The target was Phosphotransferase system, EIIB, from Demequina.

Target sequence: MAVEQTVLASAVIGLAGGVDNIVSAGRCLVRLRLRLVDPALADLDAIRALPGVSIAIRSAGELHVAPSAGLEELHATVAAVVASRS

Starting minibinder sequence: HNSWSSKQLIIIRIIIRAFLEIYIKQGAENEESAKRAAKETRKFVKKNGLSGLSEEELENIFDVVFLTYEQYKEEGKSIDELVDLVLEQLIKMQ

Predicted complex (target, then binder):
């Protein structure tokens, strides 16, 4: 388990509005896809500024984050945190 | 990809520009129109014999073009500037 992706996952979750704001965590191609309860809670500018994030957009109630590397590890980490809440 | 040759980079730039022009002409609305732009760009690639990239590489290029455009679309960048930004992101992301 890469410590870097754990740190990035925590930052993305927090800046997405916290784990309770995340309905589900998916992935496709180059993107982590987070469906959000309230998309307005995501701090997109802060996510874009994170080390390890290349691109981030808000689209159709989802937050899409393209990391510079390690998408599979990032997705697995975020999905585990989302699955383990409460 | 740090493994792309000079010839591949020229081809990639042509493909990025084609996708951008098609996507913008369609109204640059959403992911659905980006899928249509990707389909049309594949026809352009085939018609013009732009070989040397795998299907997976093409899919990743199209995804990065869409994401880059959506992130930077309100900054008033020219198509030339957007092509440069997309290539920069592709190199950065491997």

All structures and outcomes described here are computed predictions, plausible but never checked by measurement.

## Mutant 1: E31->Y

In the starting design, E31 on the binder's second helix formed salt bridges with target R31 and R33. The E31->Y substitution was predicted to severely compromise affinity for the target. The mutant could not be placed reliably on the target, but a neutral tyrosine cannot form salt bridges, so losing the charge was the likely problem.

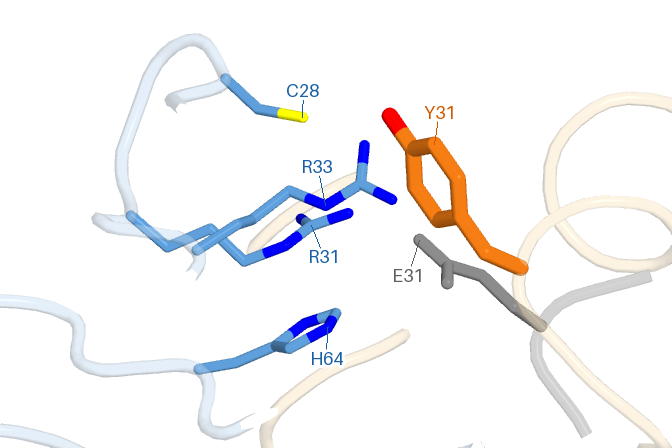
E31->Y near target R31 and R33, with the old side chain in gray, the new one in orange and target residues in blue. Each close-up shows one of several predicted models, with close polar atoms joined by dashes; the text follows the consensus of the predictions, so the two can differ.

## Mutant 2: E59->H

Binder E59, on helix 3, only grazed target L29. Relative to the running best, still the starting design, E59->H weakened the modelled association. No dependable binding geometry emerged, and such a faint original contact did little to explain the loss.

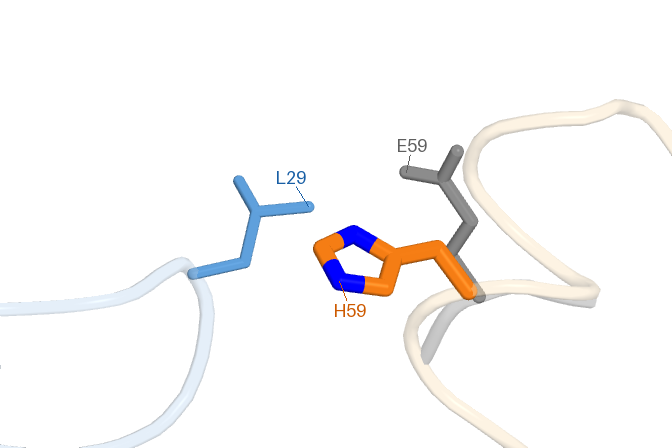
E59->H beside target L29.

## Mutant 3: L67->Q

Further along helix 3, binder L67 nestled against target R31, I55 and I57. For the L67->Q mutant, predicted affinity declined sharply, and its position on the target became uncertain. Glutamine is close to leucine in size, but its polar amide was probably a poor partner for the greasy isoleucines.

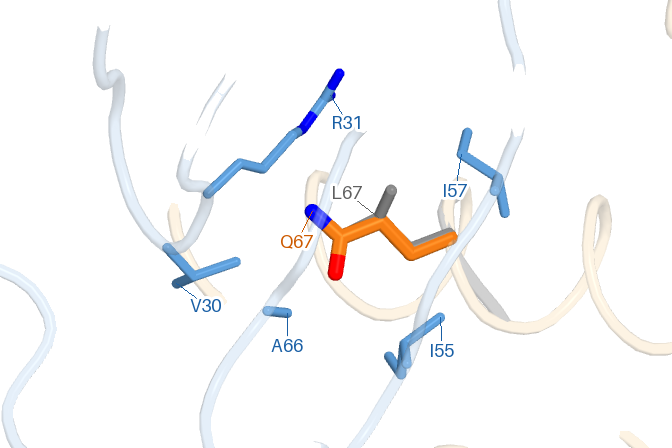
L67->Q, overlaid on the earlier design's pose, among target R31, I55 and I57.

## Mutant 4: Q71->I

Binder Q71, also on helix 3, lay against target R48 and I55 and hydrogen-bonded to the backbone of target A56. Once Q71->I was in the sequence, expected affinity was much lower, with no convincing bound arrangement. Isoleucine has no side-chain group for hydrogen bonding, which suggests that glutamine's link to the backbone mattered more than extra hydrophobic surface.

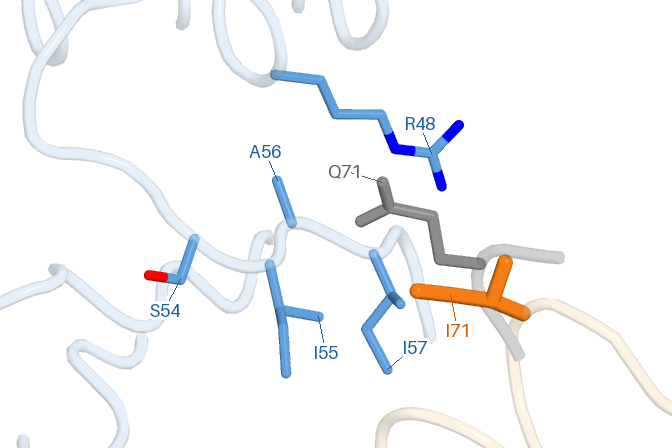
Q71->I with target R48, I55 and A56.

## Mutant 5: E59->V

This substitution put valine in place of binder E59, at the edge of target L29. With E59->V introduced, the binder's computed affinity fell, and its placement was unclear. Since histidine and valine both fared worse, glutamate's charge or its greater comfort in a helix may have been useful here.

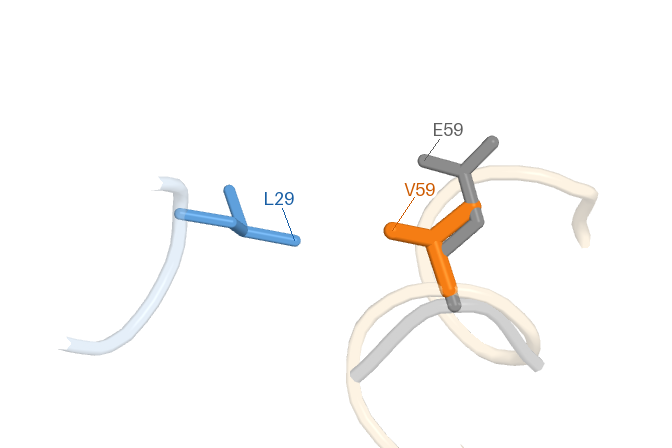
E59->V next to target L29.

## Mutant 6: E56->K

Binder E56, on helix 3, had no lasting contact with the target. The predicted effect of E56->K on binding was favorable, and this mutant became the running best. The lysine found no steady partner either, and binder E31 lost its salt bridge to target R33, so the contacts did not explain the gain. Reversing the charge may have eased repulsion within an acidic stretch of the binder.

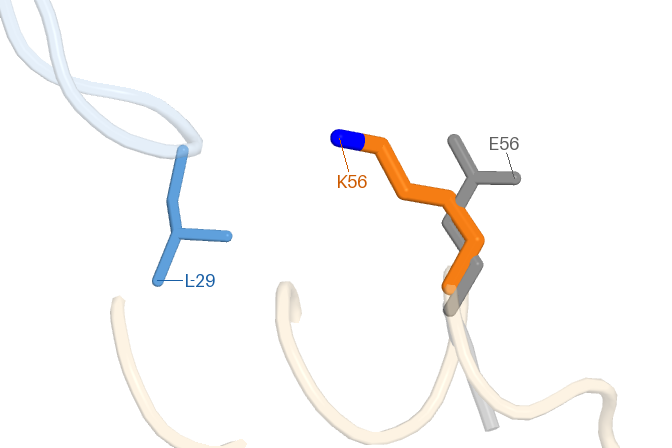
E56->K, shown with target L29.

## Mutant 7: K56->R + F66->V

Binder K56 had no regular target partner, whereas F66, on the same helix, rested against target R31 and I57. The K56->R + F66->V pair was predicted to compromise affinity heavily, and it yielded no trustworthy complex. Trading a broad aromatic ring for a small valine seems more damaging than exchanging positive residues, but neither substitution was tested alone.

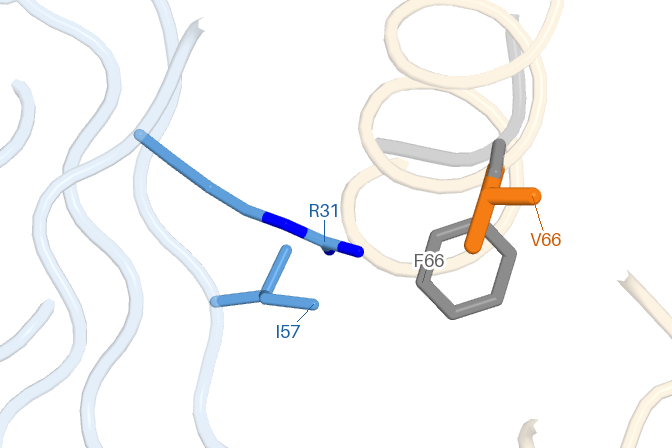
F66->V with target R31 and I57.

## Mutant 8: L67->E + M93->T

Binder L67 sat against target R31, I55 and I57, while binder M93, on helix 4, met target V30 and S54. Relative to the running best, L67->E + M93->T greatly weakened the predicted association. The new contacts could not be established. Both substitutions replaced hydrophobic side chains with polar ones, and burying a charge at position 67 would plausibly be costly, though the threonine may have contributed too.

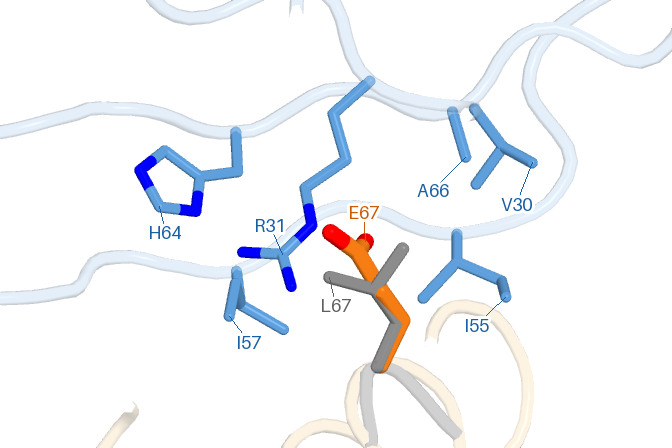
L67->E, superimposed on the earlier design's pose, near target R31, I55 and I57.

## Mutant 9: N60->A

On helix 3, binder N60 leaned on target V30. For the N60->A mutant, modelled affinity held roughly steady, and the substitution was not carried forward. Alanine just brushed target L29 and V30. Binder D63 lost its packing against target L29 and R31 and its hydrogen bond to the V30 backbone. Perhaps in compensation, binder E31 regained its salt bridge to target R33, and binder K56 reached target L29.

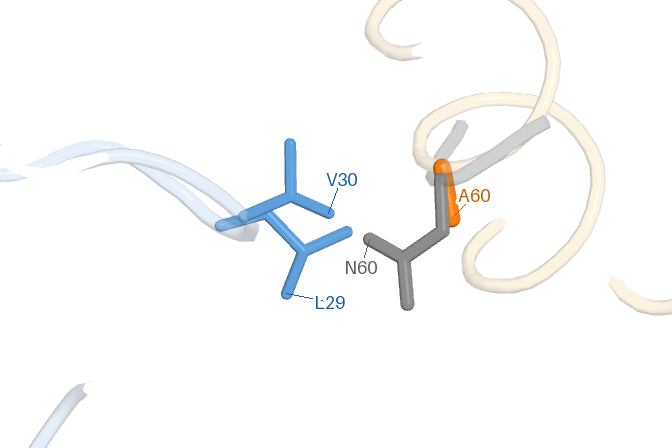
N60->A beside target L29 and V30.

## Mutant 10: E31->W + N60->I

In the running best, binder E31 was salt-bridged to target R31, and binder N60 touched target V30. Once E31->W + N60->I was in the sequence, predicted affinity was far lower. Tryptophan lay against target R31, isoleucine covered target L29 and V30, and binder M93 picked up target I55. However, the E31 salt bridge was gone, and binder D63 lost its backbone hydrogen bond and some packing. Added hydrophobic contact apparently could not replace those interactions, although the blame could not be divided between the substitutions.

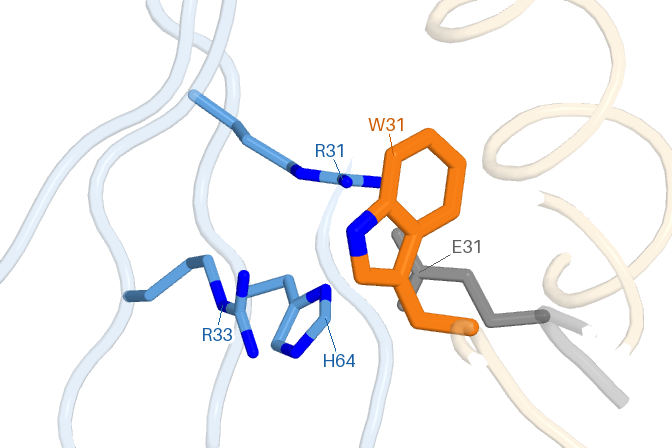
E31->W near target R31, R33 and H64.

## Mutant 11: T68->L

Binder T68, on helix 3, made only glancing contact with target I55. With T68->L introduced, computed affinity fell steeply. Leucine settled against target I55, binder Q89 gained a hydrogen bond to target S54, and binder E31 recovered its bridge to target R33, while binder M93 left target S54. These mostly added contacts did not account for the drop. A larger side chain may have disturbed how the binder's helices fitted together.

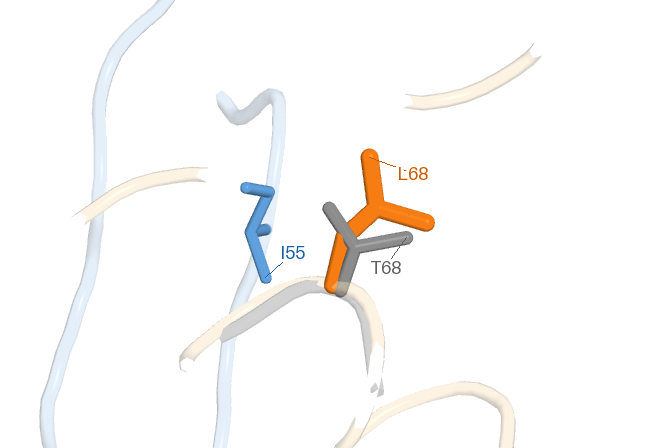
T68->L alongside target I55.

## Mutant 12: M93->Y

Near the end of helix 4, binder M93 contacted target V30 and S54. The predicted effect of M93->Y on binding was strongly unfavorable, and the bound structure was left in doubt. A rigid aromatic ring probably could not adapt to a space that suited the slender, flexible methionine.

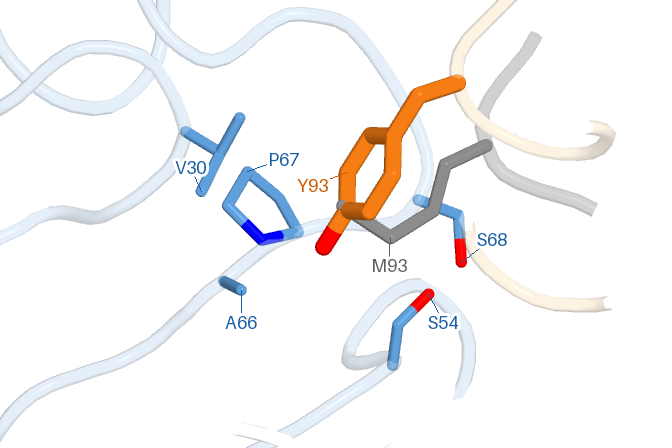
M93->Y with target V30, S54 and A66.

## Mutant 13: Q89->V

Binder Q89, a turn earlier on helix 4, rested on target I55. The Q89->V substitution was predicted to boost affinity, and it joined E56->K in the running best. Valine kept the contact with target I55, while binder M93 exchanged target V30 for A66. A compact hydrophobic side chain likely matched the isoleucine better than a polar amide did.

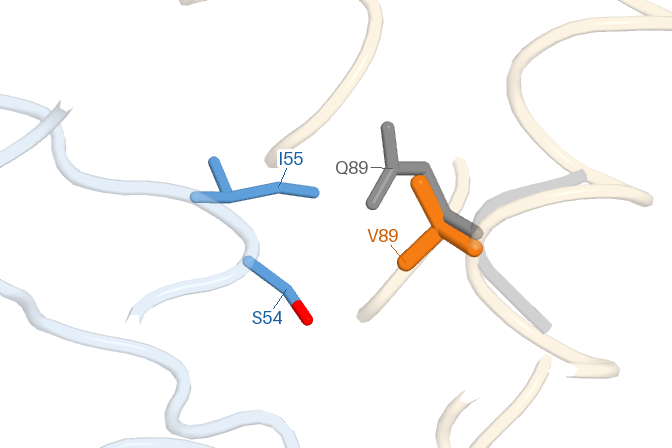
Q89->V near target S54 and I55.

## Mutant 14: Q26->L

Binder Q26, on helix 1, did not consistently touch the target. Relative to the running best, Q26->L did not appreciably alter the modelled association, and it was not kept. Leucine also stayed out of the interface, which was probably why the swap mattered so little.

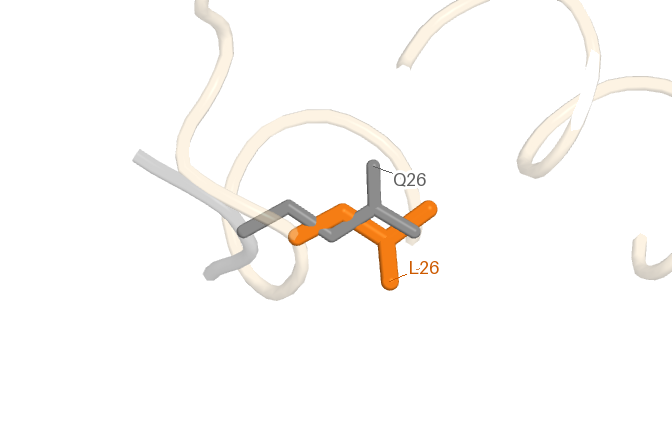
Q26->L, with no target residue near enough to be drawn.

## Mutant 15: T68->Y

Here tyrosine replaced binder T68, the threonine that skimmed target I55. For the T68->Y mutant, predicted affinity declined dramatically, and no reliable placement on the target was found. Together with the leucine result, this suggested that position 68 had little room for a larger side chain, whether aliphatic or aromatic.

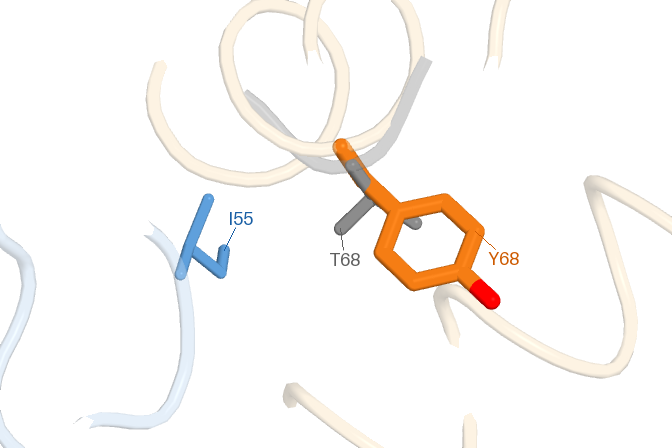
T68->Y beside target I55.

## Mutant 16: N60->A + D63->E

Binder N60 touched target V30. A helical turn away, binder D63 lay along target L29, V30 and R31, hydrogen-bonding to the V30 backbone and forming a salt bridge with R31. Once N60->A + D63->E was in the sequence, expected affinity was higher, and both substitutions entered the running best.

Alanine made only light contact with target L29 and V30. Glutamate kept the salt bridge, fitted against target C28, L29 and V30, and hydrogen-bonded to the backbone of both L29 and V30. Elsewhere, binder F66 lost contact with target R31, and binder E31 regained target R33 while coming close to the like-charged target E62. Because N60->A alone had been about neutral in an earlier background, glutamate's longer reach into this target loop was the likelier source of the gain, possibly helped by its smaller neighbor.

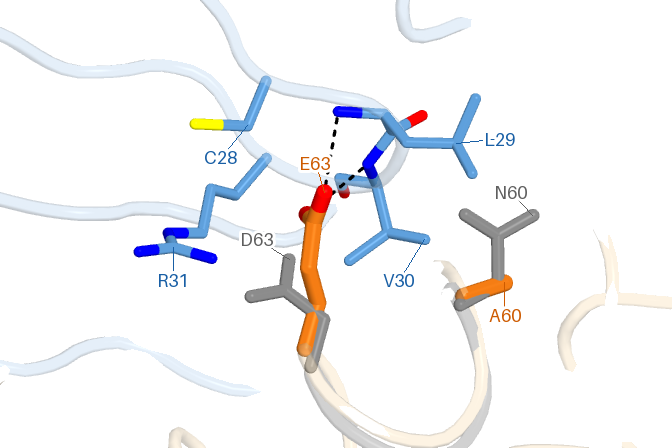
N60->A + D63->E with target C28, L29, V30 and R31.

## Mutant 17: G27->N + E63->D

Binder G27 sat in a loop with no persistent target contact, while binder E63 engaged the target loop from C28 to R31. With G27->N + E63->D introduced, predicted affinity fell a long way. Asparagine found no steady partner. Aspartate retained the salt bridge to target R31 and contact with V30, but lost the backbone hydrogen bonds and the packing against C28 and L29. Binder F66 returned to target R31. The shorter acid was the natural suspect, although replacing a flexible loop glycine could have carried its own cost.

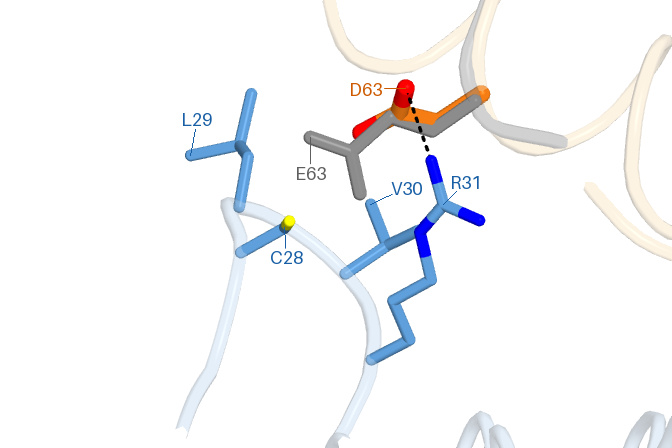
E63->D near target C28, L29, V30 and R31.

## Mutant 18: K56->I

In the running best, binder K56 lightly brushed target L29. The predicted effect of K56->I on binding was essentially null, so lysine stayed. Isoleucine made fuller contact with target L29, suggesting that extra packing at this edge was worth little, or only offset whatever lysine had provided.

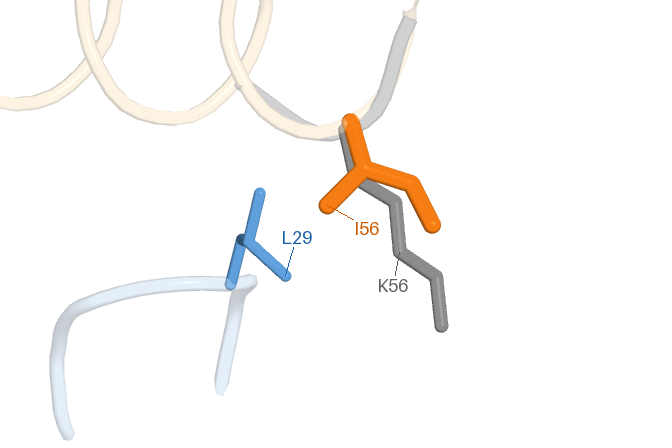
K56->I next to target L29.

## What this target wants from a binder

The best design overall was mutant 16, carrying E56->K + N60->A + D63->E + Q89->V. It was predicted to bind far better than the starting design, and its interface was modelled with confidence.

Final sequence: HNSWSSKQLIIIRIIIRAFLEIYIKQGAENEESAKRAAKETRKFVKKNGLSGLSEKELEAIFEVVFLTYEQYKEEGKSIDELVDLVLEVLIKMQ

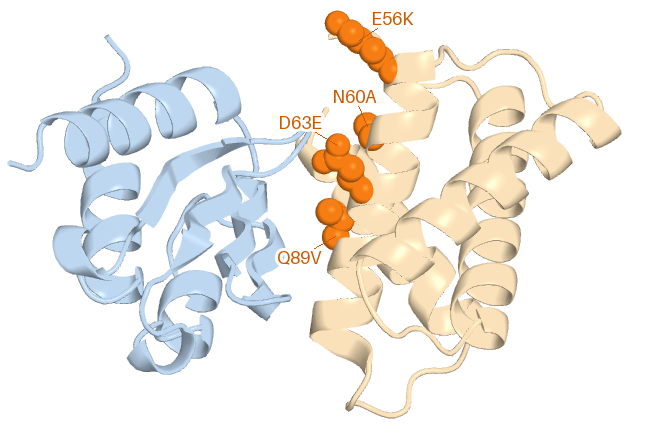
The whole final complex, with the target in pale blue, the binder in pale orange and side chains that differ from the start as orange spheres.

The predictions favored well-placed polar anchors on the binder. These were an acid at position 31 to pair with target R31 and R33, a glutamate at 63 (alongside alanine at 60) to reach target R31 and the backbone of L29 and V30, and a glutamine at 71 to hydrogen-bond with target R48 and the A56 backbone.

They also favored hydrophobic cover for target I55 and I57, supplied by binder F66, L67 and V89, with flexible binder M93 against target A66. At the binder's margins, glutamate was preferred at 59, while lysine outperformed glutamate at 56 and isoleucine did about as well as lysine.

The predictions argued against exchanging polar anchors for hydrophobic side chains, making position 67 polar, enlarging position 68 or putting tyrosine at 93. More contact was not enough by itself: the favored side chains matched their part of the target in both chemistry and size.